Target, the anti-sigma factor antagonist from a Thermoleophilaceae bacterium: MADGGMVGLEIEERDEVVIARLTGELDIAEATFTGEAIAAAVSTARLGLVVDCSKLEFIDSSGIAMLFSLARRLASRRQSMRVAADPEGPVARVLEIVEFERAAPVVAEPEAAITDIQSPPA

Starting nanobody, numbered sequentially along the chain: QVQLQESGGGLVQPGGSLRLSCAASGDISSIKAIGWYRQSPGKQRELVATIFNNGRAIHVYSVKGRFTISRENAKNAWYLQMNSLKPEDTGVYYCHAGLLDGDESWGQGTQVTVSS

The predicted pose of the binder on its target:
């Protein structure tokens, strides 16, 4: 079974924020199921979601579409979303090219994203 | 509304096995996915495995090859088979249902303790 062989997914709860940490390669083989697992974890009762791509090595258009789909879903429910990516890494460059920040903020540090969702600016 | 009840936890020696069960009642047709989460002392609750209505399952890296999530369609029951247990697997294991409307349901949790 090829399921999960190329991408690693860890999901944890930090109070009312769900953190999804991705590693490996996110492509057409895994993007749909990865997105469904994250979506199932982010119920309407949560404040928001941080997708931590800082250790993700590769993302293609299917992975990008999955991130946009999550952002649309959370926005329709008035839930916050942030994507964390290493600013010197390949995933941050792809997110910049596709202008992902129009859908949800992209940040360098996942911990800062969690804090921002929990305690929005005054 | 969906209610979940876990069972099968207990004390086991390293290398041993346990099978957790999650029985669901209520609006079963609203369940989109069933997941198992665990919470170790002093840590955050984390996903262990998820199974979807089409039968495809996802297991986190730390349990791949050791744990298997499965579904018994005729009984509205889901299982987590845990083999080759390690002390770091100790924690409270929760059954979680993600629902079609975006809501969720949690079981009360079952304690798994792995120690010699």
């Amino acid at each position: 079974m090829a399921d999960g062989g190329m991408v690693g997914l860890e999901i944890e709860e930090r109070d009312e924020v769900v953190i999804a940490r991705l590693t490996g390669e996110l492509d057409i083989a895994e993007a749909t199921f990865t997105g469904e697992a994250i979506a199932a974890a982010v119920s309407t009762a949560r404040l928001g979601l941080v997708v931590d791509c800082s250790k993700l090595e590769f993302i293609d258009s299917s992975g990008i579409a999955m991130l946009f789909s999550l952002a649309r879903r959370l926005a329709s429910r008035r839930q916050s979303m942030r994507v964390a990516a290493d600013p010197e890494g390949p995933v941050a460059r792809v997110l910049e090219i596709v202008e992902f920040e129009r859908a949800a903020p992209v940040v360098a540090e996942p911990e800062a994203a969690i804090t921002d969702i929990q305690s929005p600016p005054a | 509304q969906v209610q979940l009840q876990e069972s099968g936890g207990g004390l086991v020696q390293p290398g041993g096995s346990l099978r957790l069960s999650c029985a669901a009642s209520g609006d079963i047709s609203s369940i989109k996915a069933i997941g198992w989460y665990r919470q170790s002392p002093g840590k955050q609750r984390e996903l262990v495995a998820t199974i979807f209505n089409n039968g495809r399952a996802i297991h986190v890296y730390s349990v791949k090859g050791r744990f298997t999530i499965s579904r018994e369609n005729a009984k509205n029951a889901w299982y987590l088979q845990m083999n080759s247990l390690k002390p770091e697997d100790t924690g409270v294991y929760y059954c979680h249902a993600g629902l079609l409307d975006g809501d969720e349901s949690w079981g009360q949790g079952t304690q798994v303790t792995v120690s010699s």

All structures and outcomes here are computed, so "better" and "worse" describe predictions and not measured affinities.

## Step 1: Binder position 52

F52→S, in the binder's CDR2, is expected to reduce affinity sharply. The phenylalanine lies against target E36 and A37 on a helix, while the serine variant has no reliable modelled pose. A small polar side chain probably cannot cover the surface that the ring buries.

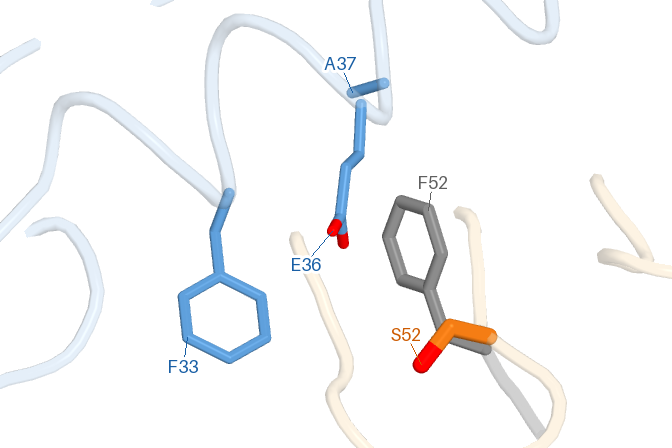
F52→S overlaid on the earlier pose near target F33, E36 and A37, with the old side chain gray, the new one orange and target residues blue. Only one of the repeated predictions is pictured each time, with dashes for its possible hydrogen bonds; the discussion ignores those that don't recur across predictions.

## Step 2: Positions 33 and 56

With A33→P in CDR1 and R56→L in CDR2, the nanobody is predicted to bind much worse. Binder A33 only grazes target A40, but R56 forms a salt bridge with target E30 and rests on target F33. The variant cannot be placed confidently. Losing the arginine or constraining the backbone with proline could each be responsible.

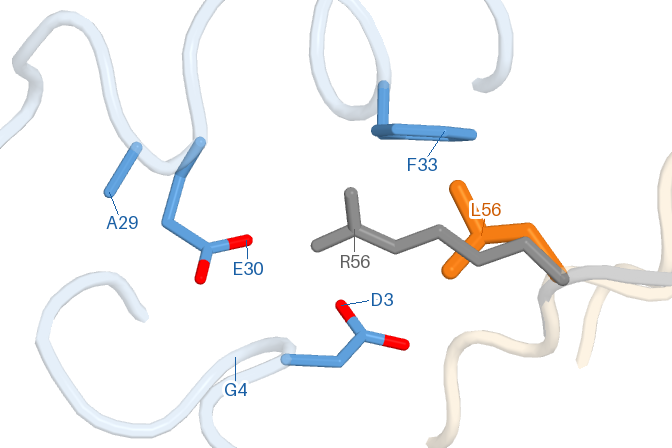
R56→L overlaid on the earlier pose near target A29, E30 and F33.

## Step 3: Position 102

Predicted affinity falls steeply with G102→S in CDR3. The glycine makes a backbone-to-backbone hydrogen bond with target T44, and no dependable pose emerges with serine. Although that bond needs no side chain, the loop may rely on glycine's small size or conformational freedom to fit well.

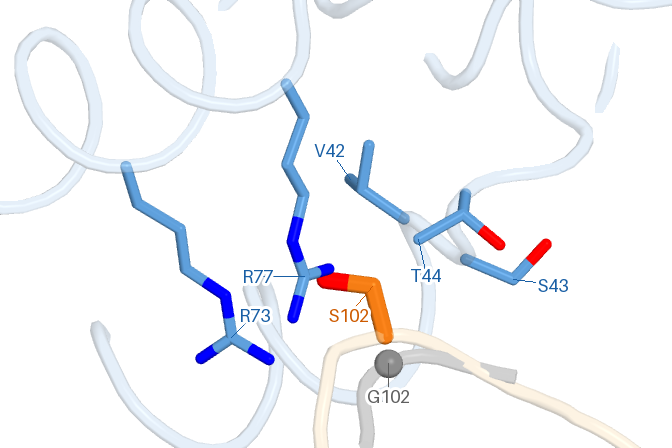
G102→S overlaid on the earlier pose near target S43, T44 and R77.

## Step 4: Positions 32 and 58

K32→E in CDR1 plus I58→N in CDR2 is predicted to be very harmful. Binder K32 sits near the like-charged target R73, so reversing its charge looks reasonable. However, asparagine also replaces a hydrophobic contact between binder I58 and target F33, which might outweigh any benefit. The pose becomes uncertain, and the two effects cannot be separated.

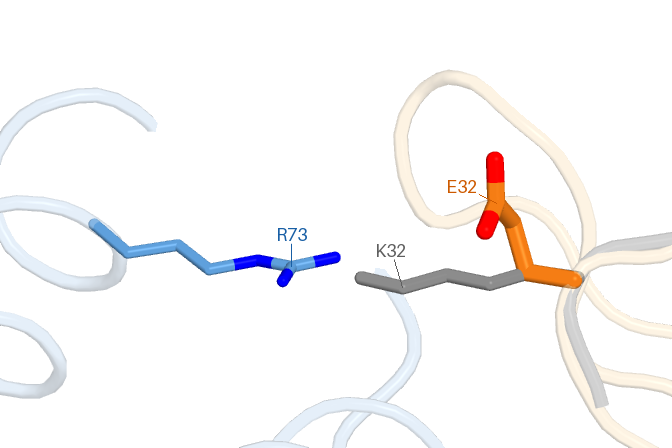
K32→E overlaid on the earlier pose near target R73.

## Step 5: Positions 57, 58 and 104

The predicted effect of A57→T and I58→F in CDR2, with E104→S in CDR3, is strongly negative. Binder A57 has no consistent contact, and I58 leans on target F33. Binder E104 packs against and hydrogen-bonds to target S43, and pairs with target R46. No convincing complex remains, perhaps because of extra bulk at 58 or the missing carboxylate.

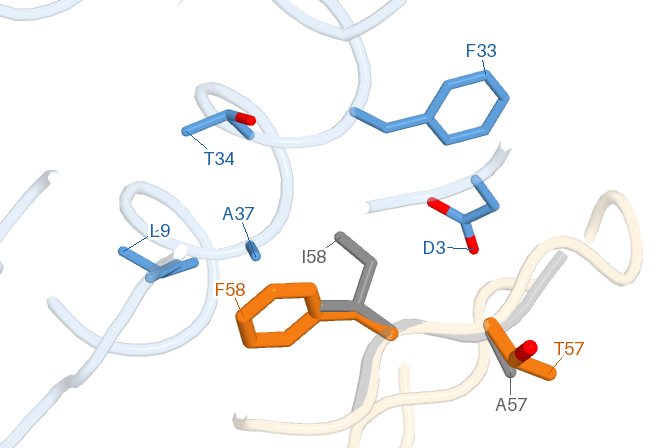
I58→F and A57→T overlaid on the earlier pose near target F33, T34 and A37.

## Step 6: Positions 52 and 102

Together, F52→H and G102→D are expected to reduce affinity greatly. Histidine puts a more polar ring where phenylalanine meets target E36 and A37, and aspartate adds bulk and charge at the backbone link to target T44. Either might explain why the model finds no trustworthy pose.

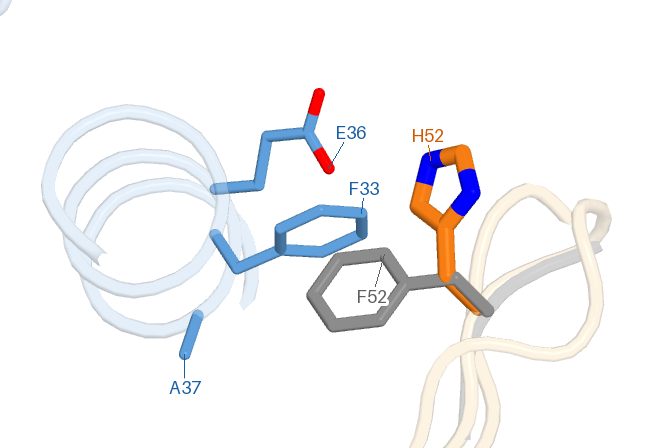
F52→H overlaid on the earlier pose near target F33, E36 and A37.

## Step 7: Positions 52, 101 and 102

A variant with F52→Y, D101→N and G102→R is predicted to bind far worse. Binder D101, in CDR3, only brushes target T44 and R77. The other edits disturb firmer contacts, the ring on the target helix and the glycine at target T44. With the pose unresolved, step 3 makes the glycine replacement a likely contributor.

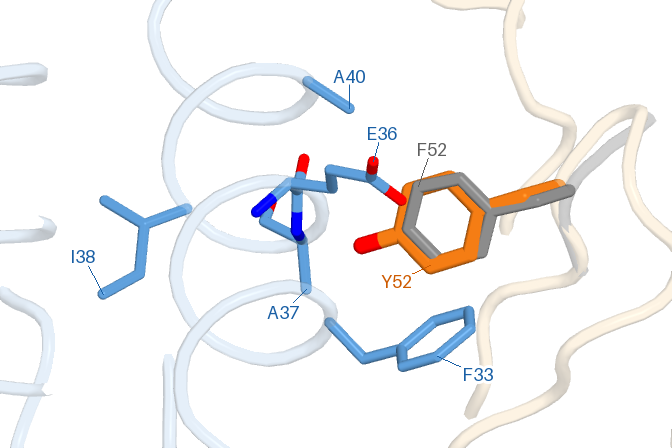
F52→Y overlaid on the earlier pose near target F33, E36, A37 and A40.

## Step 8: Positions 99 and 104

L99→F and E104→D, both in CDR3, are expected to enhance affinity. Neither leucine nor phenylalanine at 99 touches the target consistently. The shorter aspartate keeps the packing and hydrogen bond with target S43 but loses the salt bridge to target R46, so that bridge appears dispensable. The contacts do not explain the gain. Both edits carry forward as the current lead.

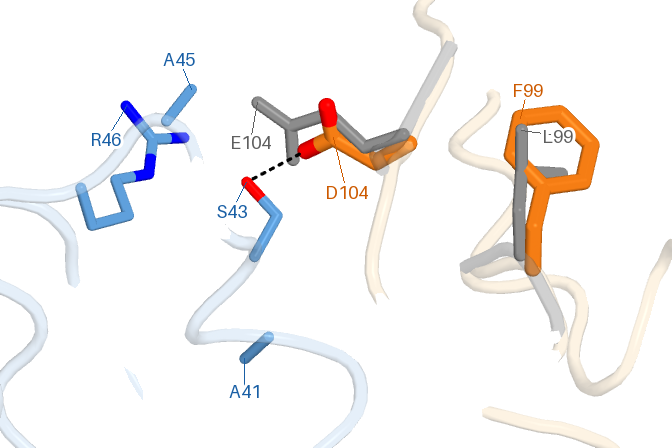
E104→D and L99→F near target A41, S43 and R46.

## Step 9: Position 102

On the current lead, G102→D alone is predicted to be very harmful. Glycine's backbone bond to target T44 gives way to an uncertain pose. Step 6 included this edit, but here it stands alone, supporting the idea that the loop accommodates a side chain poorly at this spot.

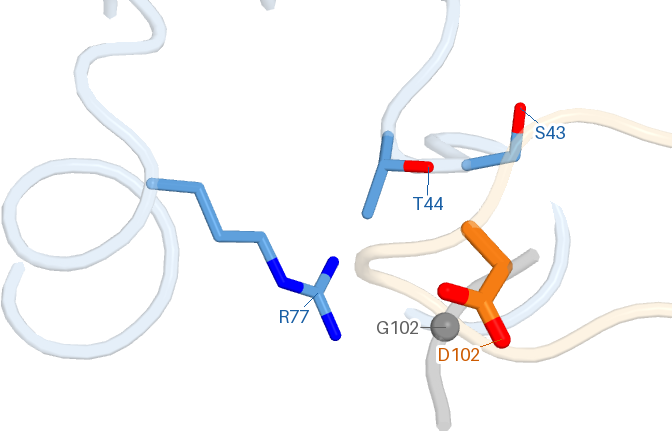
G102→D overlaid on the earlier pose near target S43, T44 and R77.

## Step 10: Positions 98, 100 and 101

Predicted affinity rises substantially with the CDR3 edits G98→A, L100→S and D101→S. Alanine's methyl group packs against target A40, where glycine made no lasting contact. Position 100 still has no stable contact, and S101 skims target T44 but no longer R77. Meanwhile, the unchanged binder D103 gains a hydrogen bond to target T44.

The added packing and a better-seated loop plausibly both help, though no single edit can be credited. All three join the current lead.

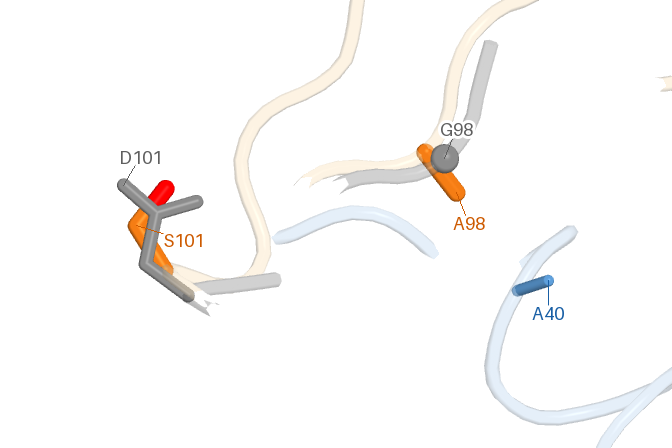
D101→S and G98→A, shown with target A40.

## Step 11: Positions 33, 52 and 54

Combining A33→L with the CDR2 edits F52→Y and N54→L has a large negative predicted effect. In the current lead, binder A33 is just within reach of target A40, F52 covers target F33, E36 and A37, and N54 has no regular contact. Every replacement adds bulk, so crowding could explain the lack of a credible pose.

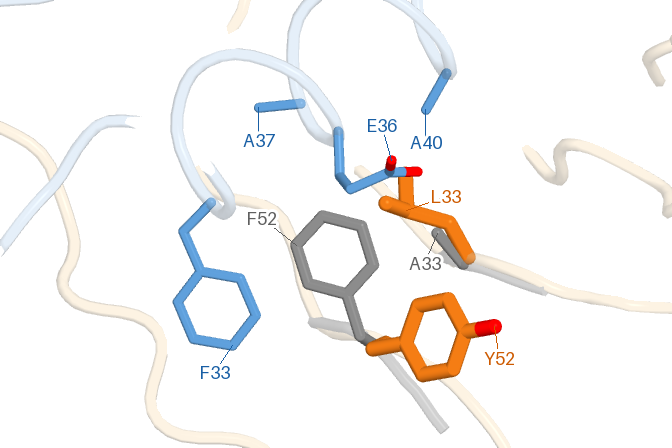
F52→Y and A33→L overlaid on the earlier pose near target F33, E36, A37 and A40.

## Step 12: Position 33

By itself, A33→V is predicted to be helpful. Valine turns alanine's glancing touch on target A40 into proper packing, probably by filling a small hydrophobic gap. Proline and leucine appeared only alongside other edits, so their own fit remains unknown. The current lead now includes V33.

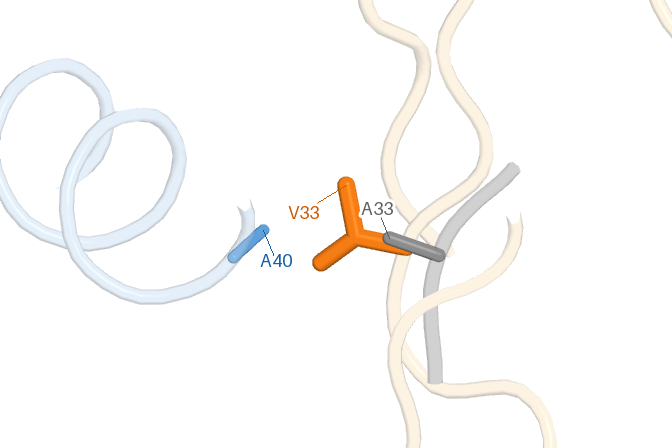
A33→V beside target A40.

## Step 13: Positions 100, 102 and 104

S100→R, G102→K and D104→L make predicted affinity fall sharply, leaving no reliable pose. Binder S100 has no contact to lose, but G102 bonds to target T44, and leucine cannot reproduce the side-chain hydrogen bonding available to D104 at target S43. The added positive charges may also be unwelcome near target R73 and R77.

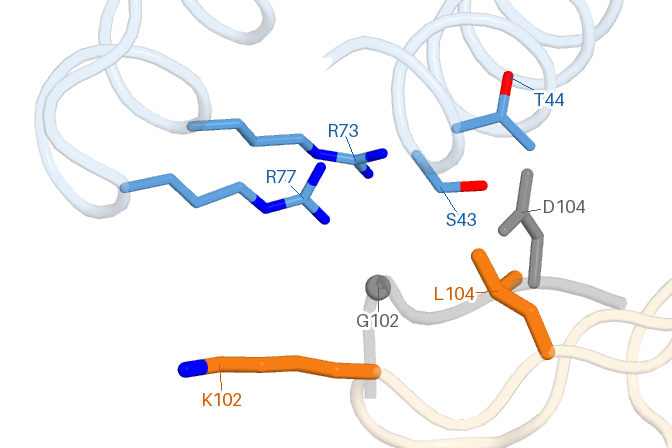
G102→K and D104→L near target S43, T44, R73 and R77.

## Step 14: Positions 56 and 103

With R56→N and the CDR3 edit D103→T, the design is predicted to bind much worse. In the current lead, binder R56 lies against target F33, and D103 hydrogen-bonds to target T44. Neither replacement holds a contact, and the nanobody shifts position. Weakening two separate anchors at once may be what lets it move.

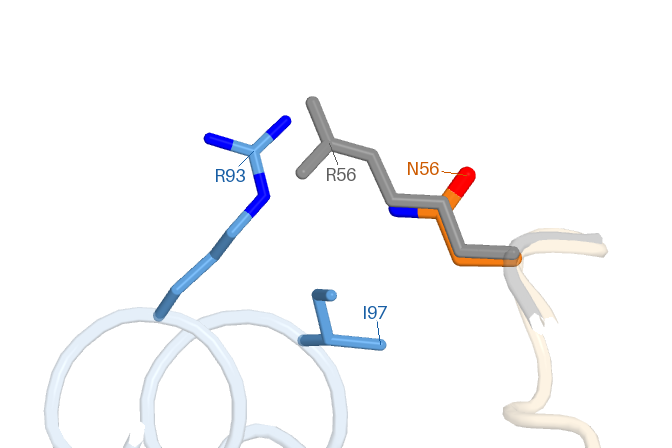
R56→N near target R93 and I97, with the old binder overlaid on the new pose.

## Step 15: Positions 102 and 103

G102→S with D103→G is expected to reduce affinity considerably. This time serine keeps the backbone bond to target T44, and even packs against and hydrogen-bonds to target R77. Glycine at 103, however, loses aspartate's hydrogen bond and hardly reaches target T44. That loss may matter, but serine was also unfavorable alone in step 3. Extra contacts do not guarantee a better prediction.

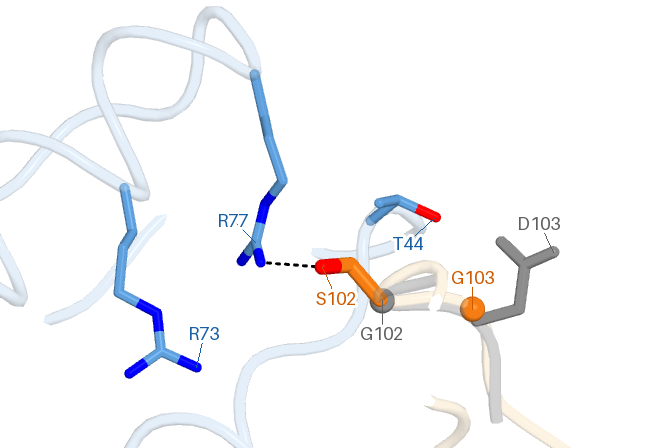
G102→S and D103→G near target T44, R73 and R77.

## Step 16: Position 102

The predicted effect of G102→L is strongly negative. Where glycine bonds to the backbone of target T44, leucine yields no well-defined complex. Polar, acidic and hydrophobic replacements have now each fared badly alone, which points to size or backbone geometry more than any particular side-chain chemistry.

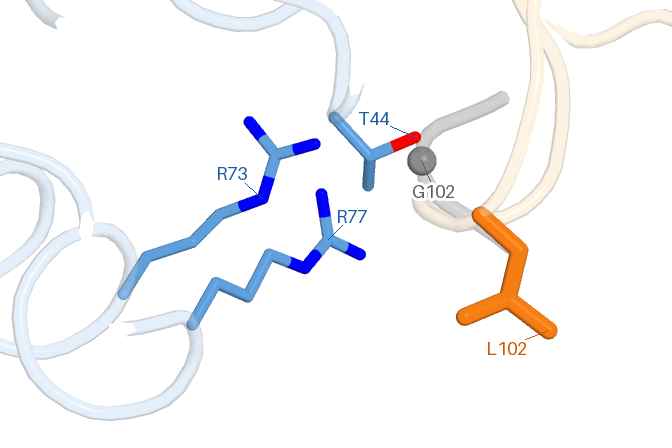
G102→L overlaid on the earlier pose near target T44, R73 and R77.

## Step 17: Positions 52, 56 and 101

Predicted affinity drops a long way with F52→Y, R56→H and S101→H. Tyrosine keeps target F33 and E36 but loses A37, while histidine at 56 still rests on target F33. Histidine at 101 gives up serine's light touch on target T44, and binder D103 loses its hydrogen bond there too. The cost may be shared between the helix and loop contacts.

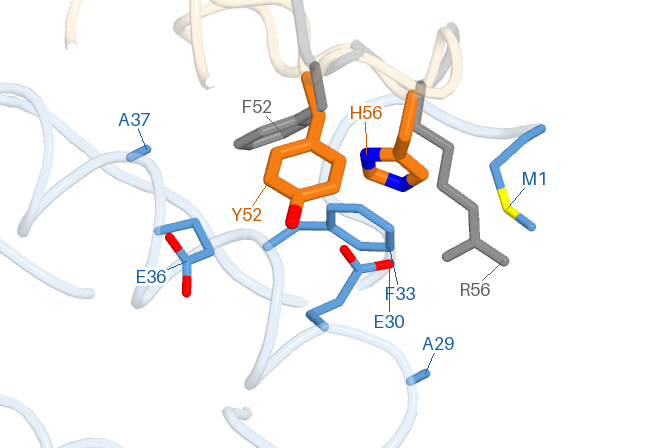
F52→Y and R56→H near target E30, F33, E36 and A37.

## Step 18: Position 104

D104→S alone is predicted to be very harmful. Aspartate packs against and hydrogen-bonds to target S43, whereas the serine variant has no dependable pose. Since both glutamate and aspartate support this contact, the carboxylate's charge or reach probably matters in a way a short hydroxyl cannot match.

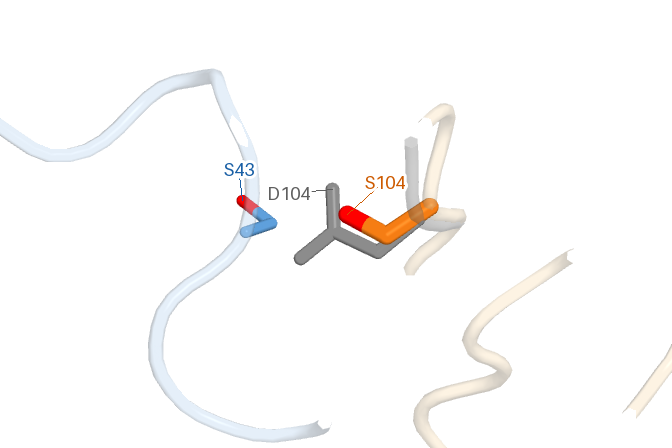
D104→S overlaid on the earlier pose near target S43.

## What the predictions favor

The best design comes from step 12 and carries A33→V, G98→A, L99→F, L100→S, D101→S and E104→D. It has a confidently modelled interface and is predicted to bind far better than the start.

Final sequence: QVQLQESGGGLVQPGGSLRLSCAASGDISSIKVIGWYRQSPGKQRELVATIFNNGRAIHVYSVKGRFTISRENAKNAWYLQMNSLKPEDTGVYYCHAAFSSGDDSWGQGTQVTVSS

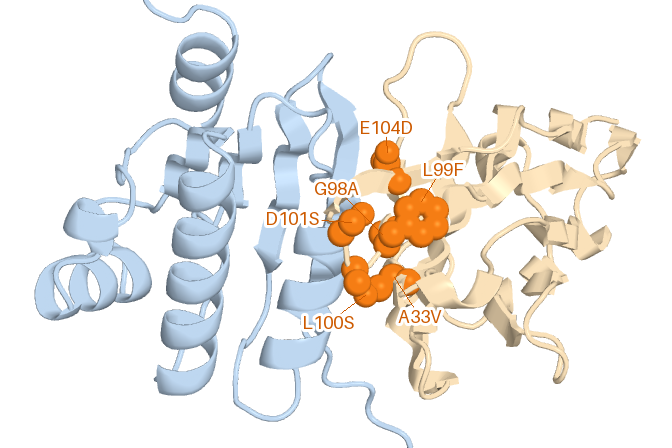
The final complex, with the target pale blue, the binder pale orange and side chains that differ from the start as orange spheres.

On the target helix, the predictions favor hydrophobic packing. Binder F52 covers target F33, E36 and A37, while binder N54, R56 and I58 also gather on target F33. Small nonpolar side chains, binder V33 and A98, suit target A40.

At the target's S43 and T44 loop, they favor glycine at binder 102 for the backbone bond, aspartate at 103 to hydrogen-bond with T44, and an acidic residue at 104 against S43.

The binder's framework holds a target strand. Binder R45 and L47 make backbone hydrogen bonds with target E13 and I11, respectively, and R45 adds a salt bridge to E13. Binder E46 and W106 pack against target E12 and E13. These positions were never edited, so their preferences are untested.

The clearest things to avoid are a side chain at binder 102 and serine at 52 or 104. Replacing binder R56, I58 or D103, or putting another aromatic at 52, also looks risky, though that evidence comes only from combined edits.